Fitting a helical minibinder to a Fusarium chromo domain protein

A protein surface made largely of loops and charged side chains is awkward to grip. Water already satisfies its polar groups, so a binder has to replace the hydrogen bonds it displaces while covering what nonpolar surface it can find. That was the problem at this site on a chromo domain-containing protein from Fusarium.

The target sequence: MAHHISSPNSWTITPSPMESVHPNFLILKHKVDTVGDKDGPFVALFIKGSKSRARWEGWVDERLVHERDEGKLLTYWQKVGGRDAQGLGETYPLRILHAHRRRKNGQGTEYFVQYVGYPNDDAINQWEPESKVLEA

The starting binder, an 82-residue minibinder: GFTEESVRQIVQQSADEVNEIDAASGGLTSEERRNRYSKVKEYLAEEARAVRKEAETNEDLDDALRELSDLHRKVYHLVAAQ

Computed backbone of the complex, before any changes:
Amino acid sequence: MAHHISSPNSWTITPSPMESVHPNFLILKHKVDTVGDKDGPFVALFIKGSKSRARWEGWVDERLVHERDEGKLLTYWQKVGGRDAQGLGETYPLRILHAHRRRKNGQGTEYFVQYVGYPNDDAINQWEPESKVLEA
Amino acid sequence: GFTEESVRQIVQQSADEVNEIDAASGGLTSEERRNRYSKVKEYLAEEARAVRKEAETNEDLDDALRELSDLHRKVYHLVAAQ
């Protein structure tokens, strides 16, 4: 299965599962999965919406929901009492990369990152070394 | 200008205020808690922007700025939780 699915050309273009969902989708609930067959914790949102004029619903990774509609995600977190109240504040914030620069010591790269579940705000965003970004 | 120590004092003073709001929570309404946390958030945002500008030419500020930014992210969701 794996090697006929993973032709070289297929992995240079990977459409987001949210790309085809109508913009009026709803976020109904979330889950945190720290057990099972997946490595590490992840956050997923249960989405109800439409694809190709048909009703659609499913679990979607928080990063993909954030990239699709930041405003909806942030509003959802506020509605349920805040992301930190769900035990997520300091455990594995996923990052959205906005810019890069050479490190001040001349060695390596830093990325200016936004944290998934947080707004794109220069007072919140931070320069992080590439090694830290890739390990997350 | 900022120093590593002065930035860390901003962080500590702001963390102490967050703890005071949390400790007083039974005597405050949700709106009162939101307003007080929001003032801390706005202060941290202003200081983070100012410190980041100086950190462009002063790497001694980088670690303290990270601490300031971390606290700001925490307070952002405390406001949202009210």

Every structure here was modelled, and every verdict on binding is a prediction drawn from those models, with nothing measured.

The binder began with its second and third helices against the target. From helix 2, Arg49 formed a salt bridge with target Asp121, and Arg52 hydrogen-bonded to the target backbone. Helix 3 added backbone hydrogen bonds through Arg66, Ser69 and His72, while its Arg73, Tyr76 and His77 gathered around target Tyr118.

Round 1 tried Ser69Lys/Tyr76Leu in helix 3, which was predicted to diminish binding. Ser69 had hydrogen-bonded to the backbone of target Ile124, and Tyr76 had rested against target Tyr118, Pro119 and Ile124. The variant could not be placed reliably on the target. A long lysine may have crowded the loop, or leucine may have covered less than the aromatic ring did. The starting design stayed.

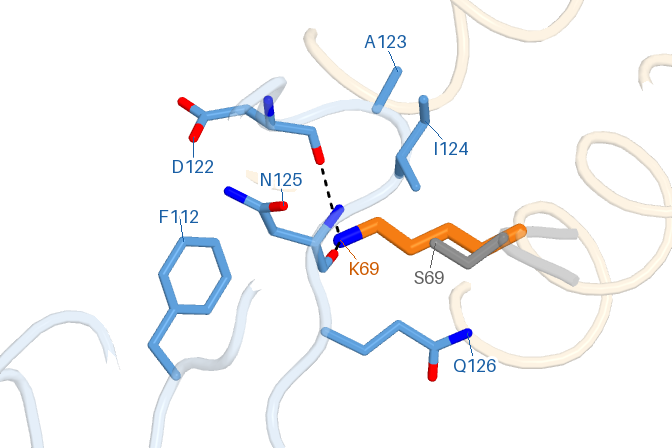
Ser69Lys beside target Ala123, Ile124 and Asn125, with the old side chain in gray, the new one in orange and target residues in blue. The close-ups each come from a single predicted structure, whose polar contacts are dashed; the description keeps to bonds found in a majority of the models.

In round 2, Ala48Val/Ser69Thr gave a large boost to predicted binding. On helix 2, valine lay against target Ala123 as alanine had, offering more nonpolar surface. Threonine gave up serine's hydrogen bond and only grazed target residues 123 to 126. Nearby, binder Arg66 gained contact with target Gln126, and binder Arg73 traded target Tyr115 and Ile124 for Thr91. A snugger fit around the loop may explain the gain, though neither mutation was tested alone. Both were carried forward.

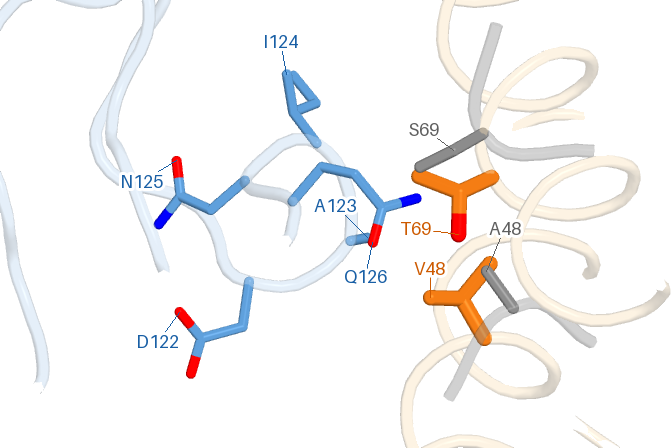
Ala48Val and Ser69Thr with the target stretch from Asp122 to Gln126.

Tyr76Val/Ala81Arg, in round 3, was predicted to diminish binding sharply. It removed the ring lying on target Tyr118, Pro119 and Ile124, and put a bulky charge at the end of helix 3, where Ala81 had shared a backbone hydrogen bond with target Gly81. No dependable model of the complex emerged. Valine was plausibly too short to span the tyrosine's patch, but the arginine may also have hurt.

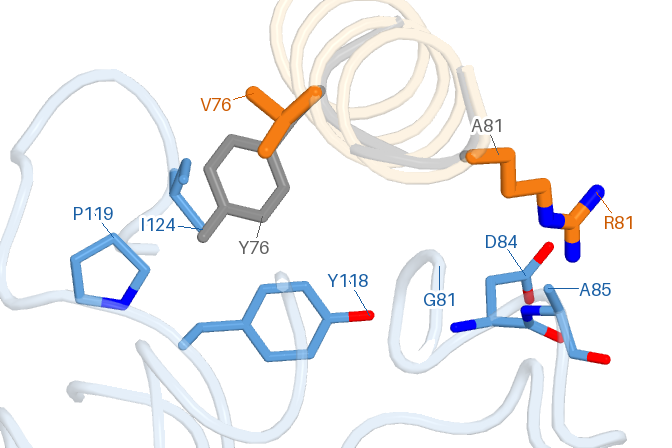
Tyr76Val/Ala81Arg laid onto the earlier pose, near target Gly81, Tyr118, Pro119 and Ile124.

Round 4 brought Asp62Asn/Tyr76Met, and predicted binding fell steeply. Asp62, early in helix 3, had formed a salt bridge with target Arg101, which a neutral amide cannot do. Methionine kept position 76 hydrophobic but lacked a flat face to lay against the target's tyrosine and proline. With the variant's placement uncertain, either loss could have been responsible.

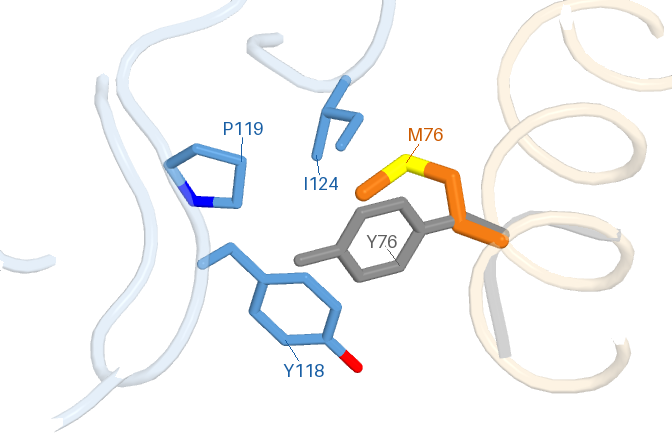
Tyr76Met superimposed on the earlier pose, with target Tyr118, Pro119 and Ile124.

The single mutation of round 5, His77Thr, was predicted to boost binding. Histidine had touched target Arg83, Asp84 and Tyr118 and hydrogen-bonded to that tyrosine. Threonine kept only the packing against Asp84 and Tyr118, so the local contacts did not explain the gain. Farther along the helix, however, binder Arg66 gained a salt bridge with target Glu128, and binder Thr69 settled against target Ile124 and Gln126. The helix may have seated better as a whole. This became the best design so far.

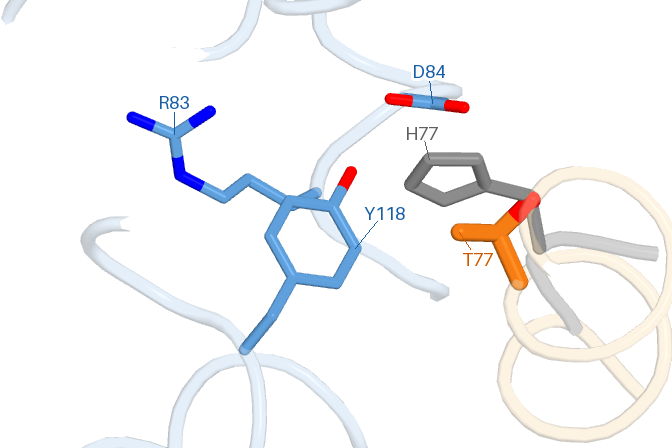
His77Thr among target Arg83, Asp84 and Tyr118.

Round 6 tested Thr77Ile/Ala81Arg, which greatly diminished modelled binding. Isoleucine still met target Asp84 but lost Tyr118, and Arg81 merely brushed Asp84 where alanine had sat against target Gly81. Binder Arg73 also left target Thr91 and Tyr118 for Tyr92. A wholly nonpolar side chain may have suited this polar spot poorly, although Ala81Arg had now appeared in two losing pairs.

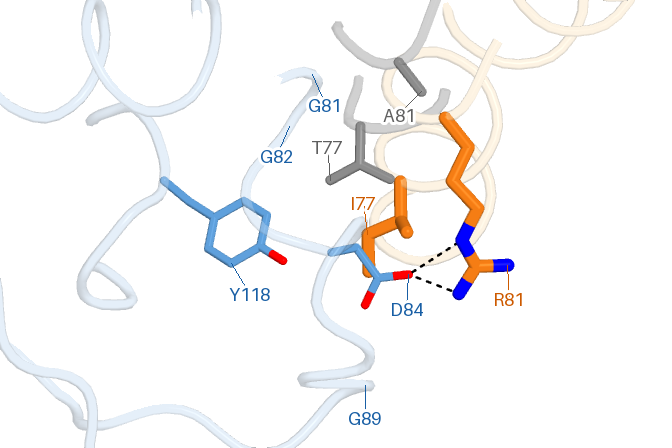
Thr77Ile and Ala81Arg near target Gly81, Asp84 and Tyr118.

With Arg52Leu/Asp70Ala in round 7, binding was expected to be much weaker. Leucine preserved Arg52's contact with target Phe112 but could not donate its hydrogen bonds to the backbone of target Asp122 and Asn125. On helix 3, alanine erased Asp70's hydrogen bond to target Gln126. The binder shifted and lost packing on target Gln78, Thr91 and Tyr118, suggesting that one or both polar side chains had held it in register.

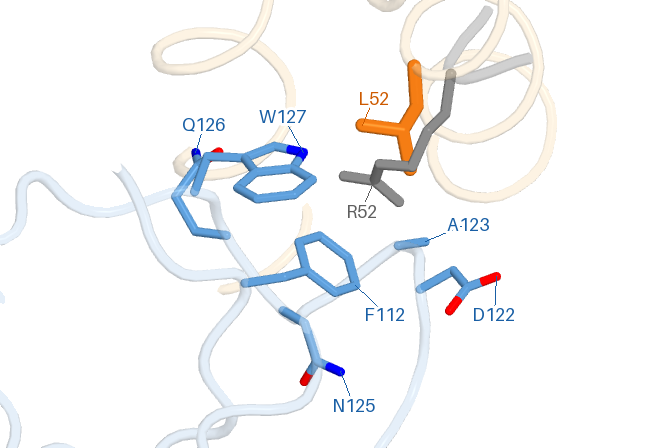
Arg52Leu facing target Phe112, Asp122 and Asn125.

Round 8 introduced Thr57Glu/Thr77Glu, and the prediction was a boost in binding. Position 57, at the end of helix 2, had no lasting contact with the target before or after. Glu77 nestled against target Gly82, Arg83, Asp84 and Tyr118, hydrogen-bonding to the tyrosine and to the backbone of Arg83 and Asp84. A carboxylate readily accepts bonds from backbone NH groups, which probably outweighed the nearby negative charge of Asp84. An indirect contribution from Glu57 could not be excluded, and both mutations joined the best design so far.

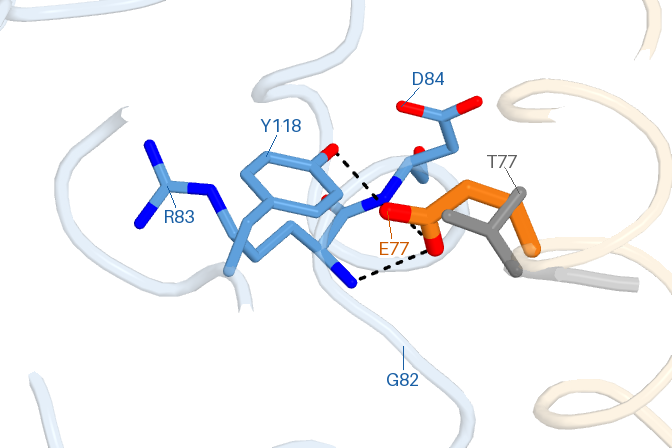
Thr77Glu with target Gly82, Arg83, Asp84 and Tyr118.

Arg52Met/Asp62Ser followed in round 9 and was predicted to diminish binding severely. Like leucine, methionine reached target Phe112 but made neither backbone hydrogen bond. Serine removed the salt bridge from binder Asp62, whose partner by now was target Arg103. The binder moved again, and its Glu59 lost a hydrogen bond to the backbone of target Lys104. Nonpolar contact at 52 seemed insufficient, though the lost charge at 62 clouded that reading.

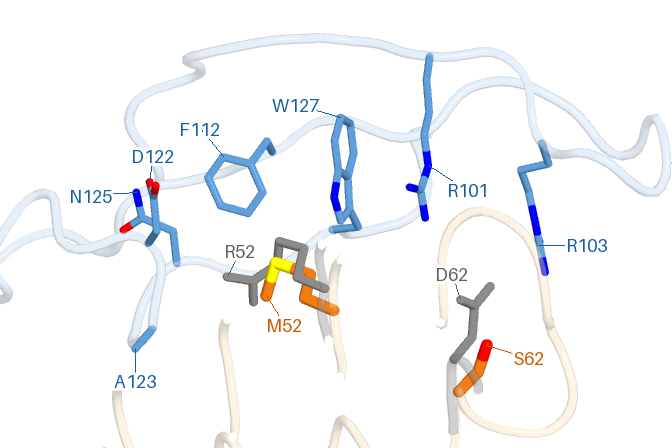
Arg52Met and Asp62Ser near target Arg103, Phe112, Asp122 and Asn125.

In round 10, Arg52Trp/Tyr76Val left predicted binding far weaker. Tryptophan has only one side-chain NH to offer in place of the guanidinium group that had bridged target Asp122 and Asn125, and valine again took the ring off the patch around target Pro119. The modelling found no convincing arrangement, perhaps because both helices had lost a foothold at once.

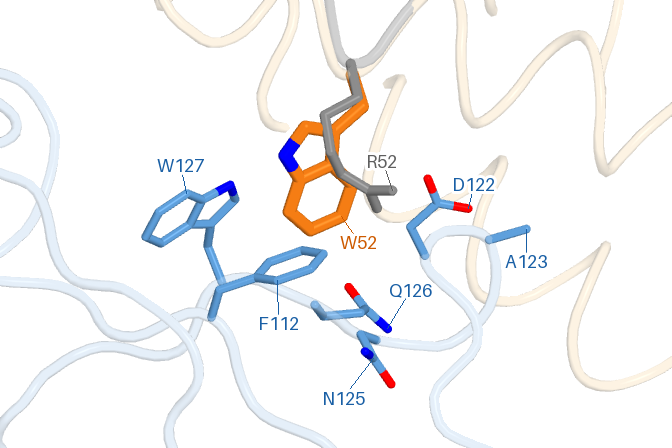
Arg52Trp placed on the earlier pose, beside target Phe112, Asp122 and Asn125.

Round 11 paired Ala55Trp/Arg66His, with a large drop in computed binding. On helix 2, the backbone of Ala55 had hydrogen-bonded to target Arg103, whereas tryptophan leaned on target Arg101 and Trp127. Binder Arg52 also lost touch with target Phe112. His66 kept arginine's hydrogen bonds to target Gln126 and the Trp127 backbone, but not the salt bridge with Glu128. The added aromatic surface apparently did not repay these losses.

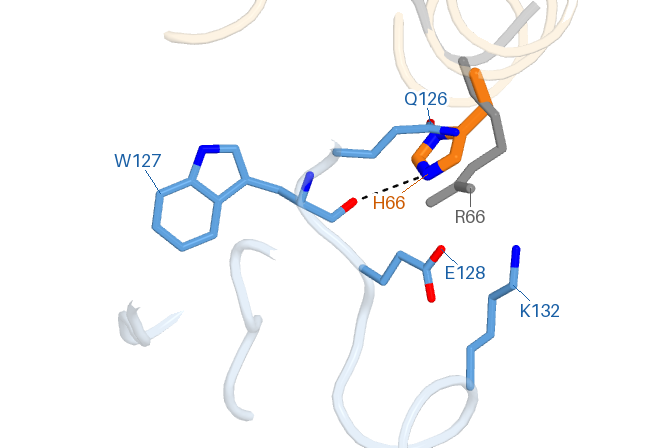
Arg66His alongside target Gln126, Trp127 and Glu128.

For round 12, Val48Gln/Lys74Tyr was predicted to diminish binding greatly. Glutamine put a polar amide where valine had covered the methyl group of target Ala123, and tyrosine removed the helix 3 charge that had paired with target Asp84. Either was a plausible cost, but there was no trustworthy bound structure to inspect.

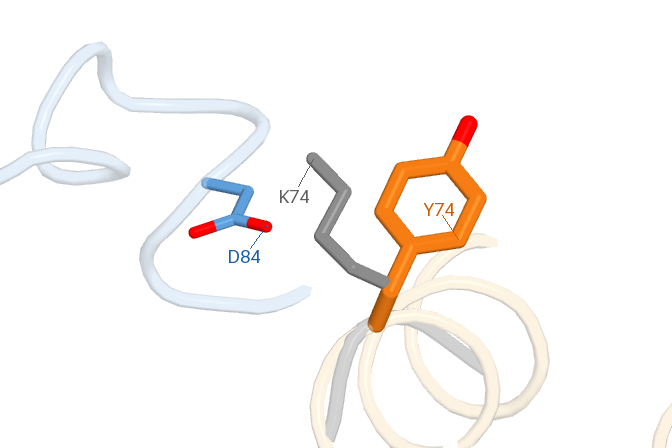
Lys74Tyr overlaid on the earlier pose, next to target Asp84.

Asn58Gln, alone in round 13, left predicted binding about the same. The residue sat in the loop between helices 2 and 3, and neither amide engaged the target steadily, so an extra methylene had little to alter. Binder Arg66 lost its packing against target Gln126 at no evident cost. The mutation was not kept.

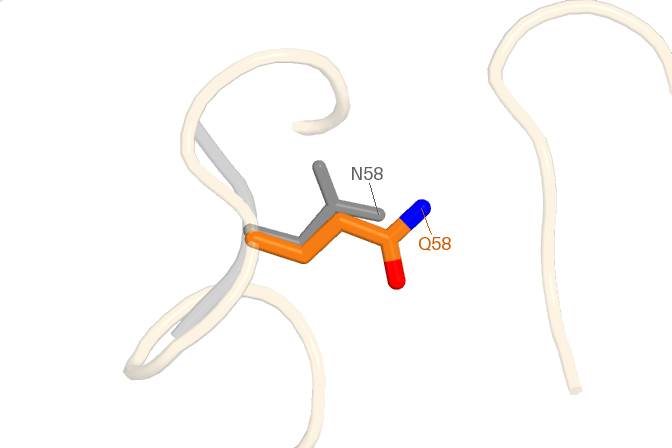
Asn58Gln, with no target residue near enough to draw.

Round 14 made Glu59Ser/Glu77Lys, which strongly diminished expected binding. At the start of helix 3, Glu59 had hydrogen-bonded to the backbone of target Lys104 and Asn105, a loop that serine hardly reached. Lys77 gained a salt bridge with target Asp84 and a hydrogen bond to the backbone of target Gly89, but surrendered glutamate's bonds to target Arg83, Asp84 and Tyr118. The attractive charge pairing evidently could not make up for removing both glutamates.

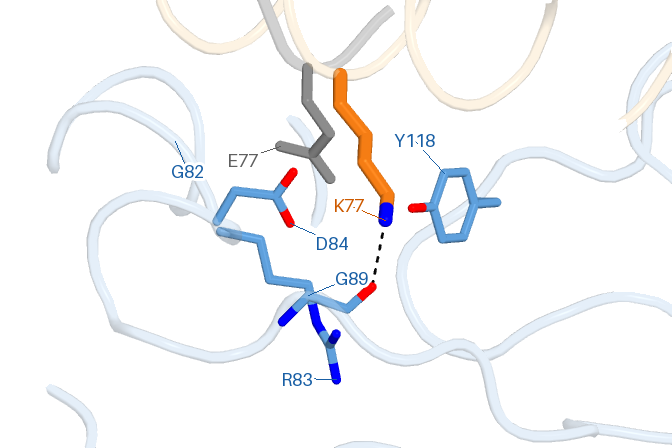
Glu77Lys among target Arg83, Asp84, Gly89 and Tyr118.

In round 15, Asn58His/Glu77Ile was computed to bind much less well. Isoleucine's side chain could accept none of the hydrogen bonds that glutamate had made with target Arg83, Asp84 and Tyr118, and the variant had no reliable docked position. Since binder Asn58 had made no persistent contact, position 77 was the likelier cause, though it was not isolated.

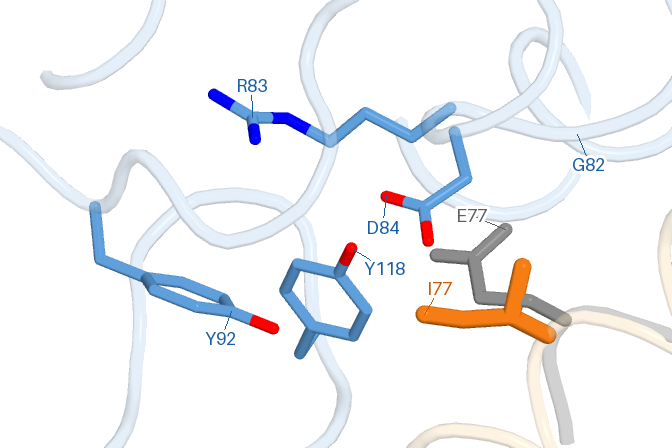
Glu77Ile near target Gly82, Arg83, Asp84 and Tyr118.

Round 16 reversed two charges with Arg34Glu/Arg73Glu and was predicted to diminish binding by a wide margin. Arg34 on helix 2 had only skimmed target Gln78, whereas Arg73 had hydrogen-bonded to target Tyr92 and lain against both Tyr92 and Tyr118. How the variant would sit remained unclear. Losing arginine's reach across those rings may have mattered, as may adding negative charge near the target's acidic residues.

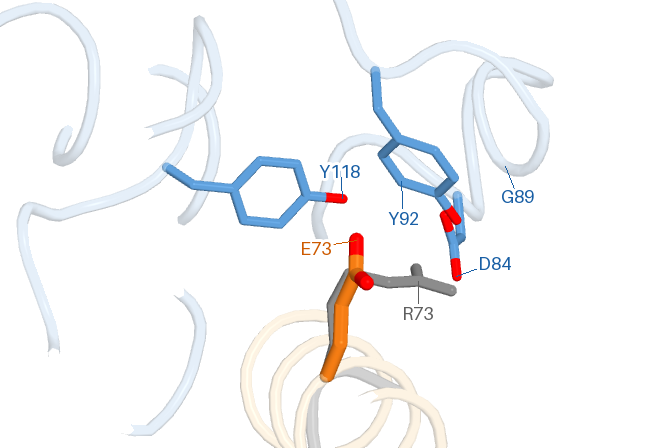
Arg73Glu mapped onto the earlier pose, with target Asp84, Tyr92 and Tyr118.

The best design overall was the one from round 8, carrying Ala48Val/Thr57Glu/Ser69Thr/His77Glu. Its interface was modelled with confidence, and it was predicted to bind far better than the start.

Its sequence: GFTEESVRQIVQQSADEVNEIDAASGGLTSEERRNRYSKVKEYLAEEVRAVRKEAEENEDLDDALRELTDLHRKVYELVAAQ

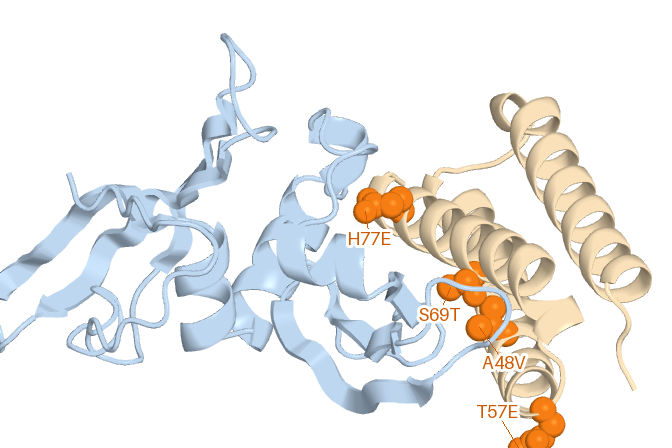
The whole final complex, with the target in pale blue, the binder in pale orange and the side chains that differ from the start as orange spheres.

Taken together, the predictions favored a binder whose side chains satisfied the target's exposed backbone. Binder Arg52, Arg66 and His72 bonded to the stretch from target Asp122 to Trp127, while binder Glu59 and Glu77 held the backbone at Lys104 and Asn105 and at Arg83 and Asp84. Between those ends, the favored packing came from compact Val48 and Thr69, an aromatic Tyr76 on target Tyr118, Pro119 and Ile124, and a long Arg73 across target Tyr92 and Tyr118. Complementary charges completed the fit, with binder Arg49, Arg66 and Lys74 meeting target acids and binder Asp62 meeting target Arg103.

The predictions disfavored variants with a hydrophobic residue at binder position 52, no ring at 76, isoleucine or lysine at 77, or a bulky residue at 55 or 81, as well as those that dropped the charges at 59, 62, 66, 70 or 74 or reversed the one at 73. All of these came in paired mutations, so the warnings that recurred, especially at 52 and 76, deserved the most weight. Position 77 also cautioned against choosing by charge alone, since the best predicted design put an acid beside target Asp84, where backbone and tyrosine hydrogen bonds were within reach.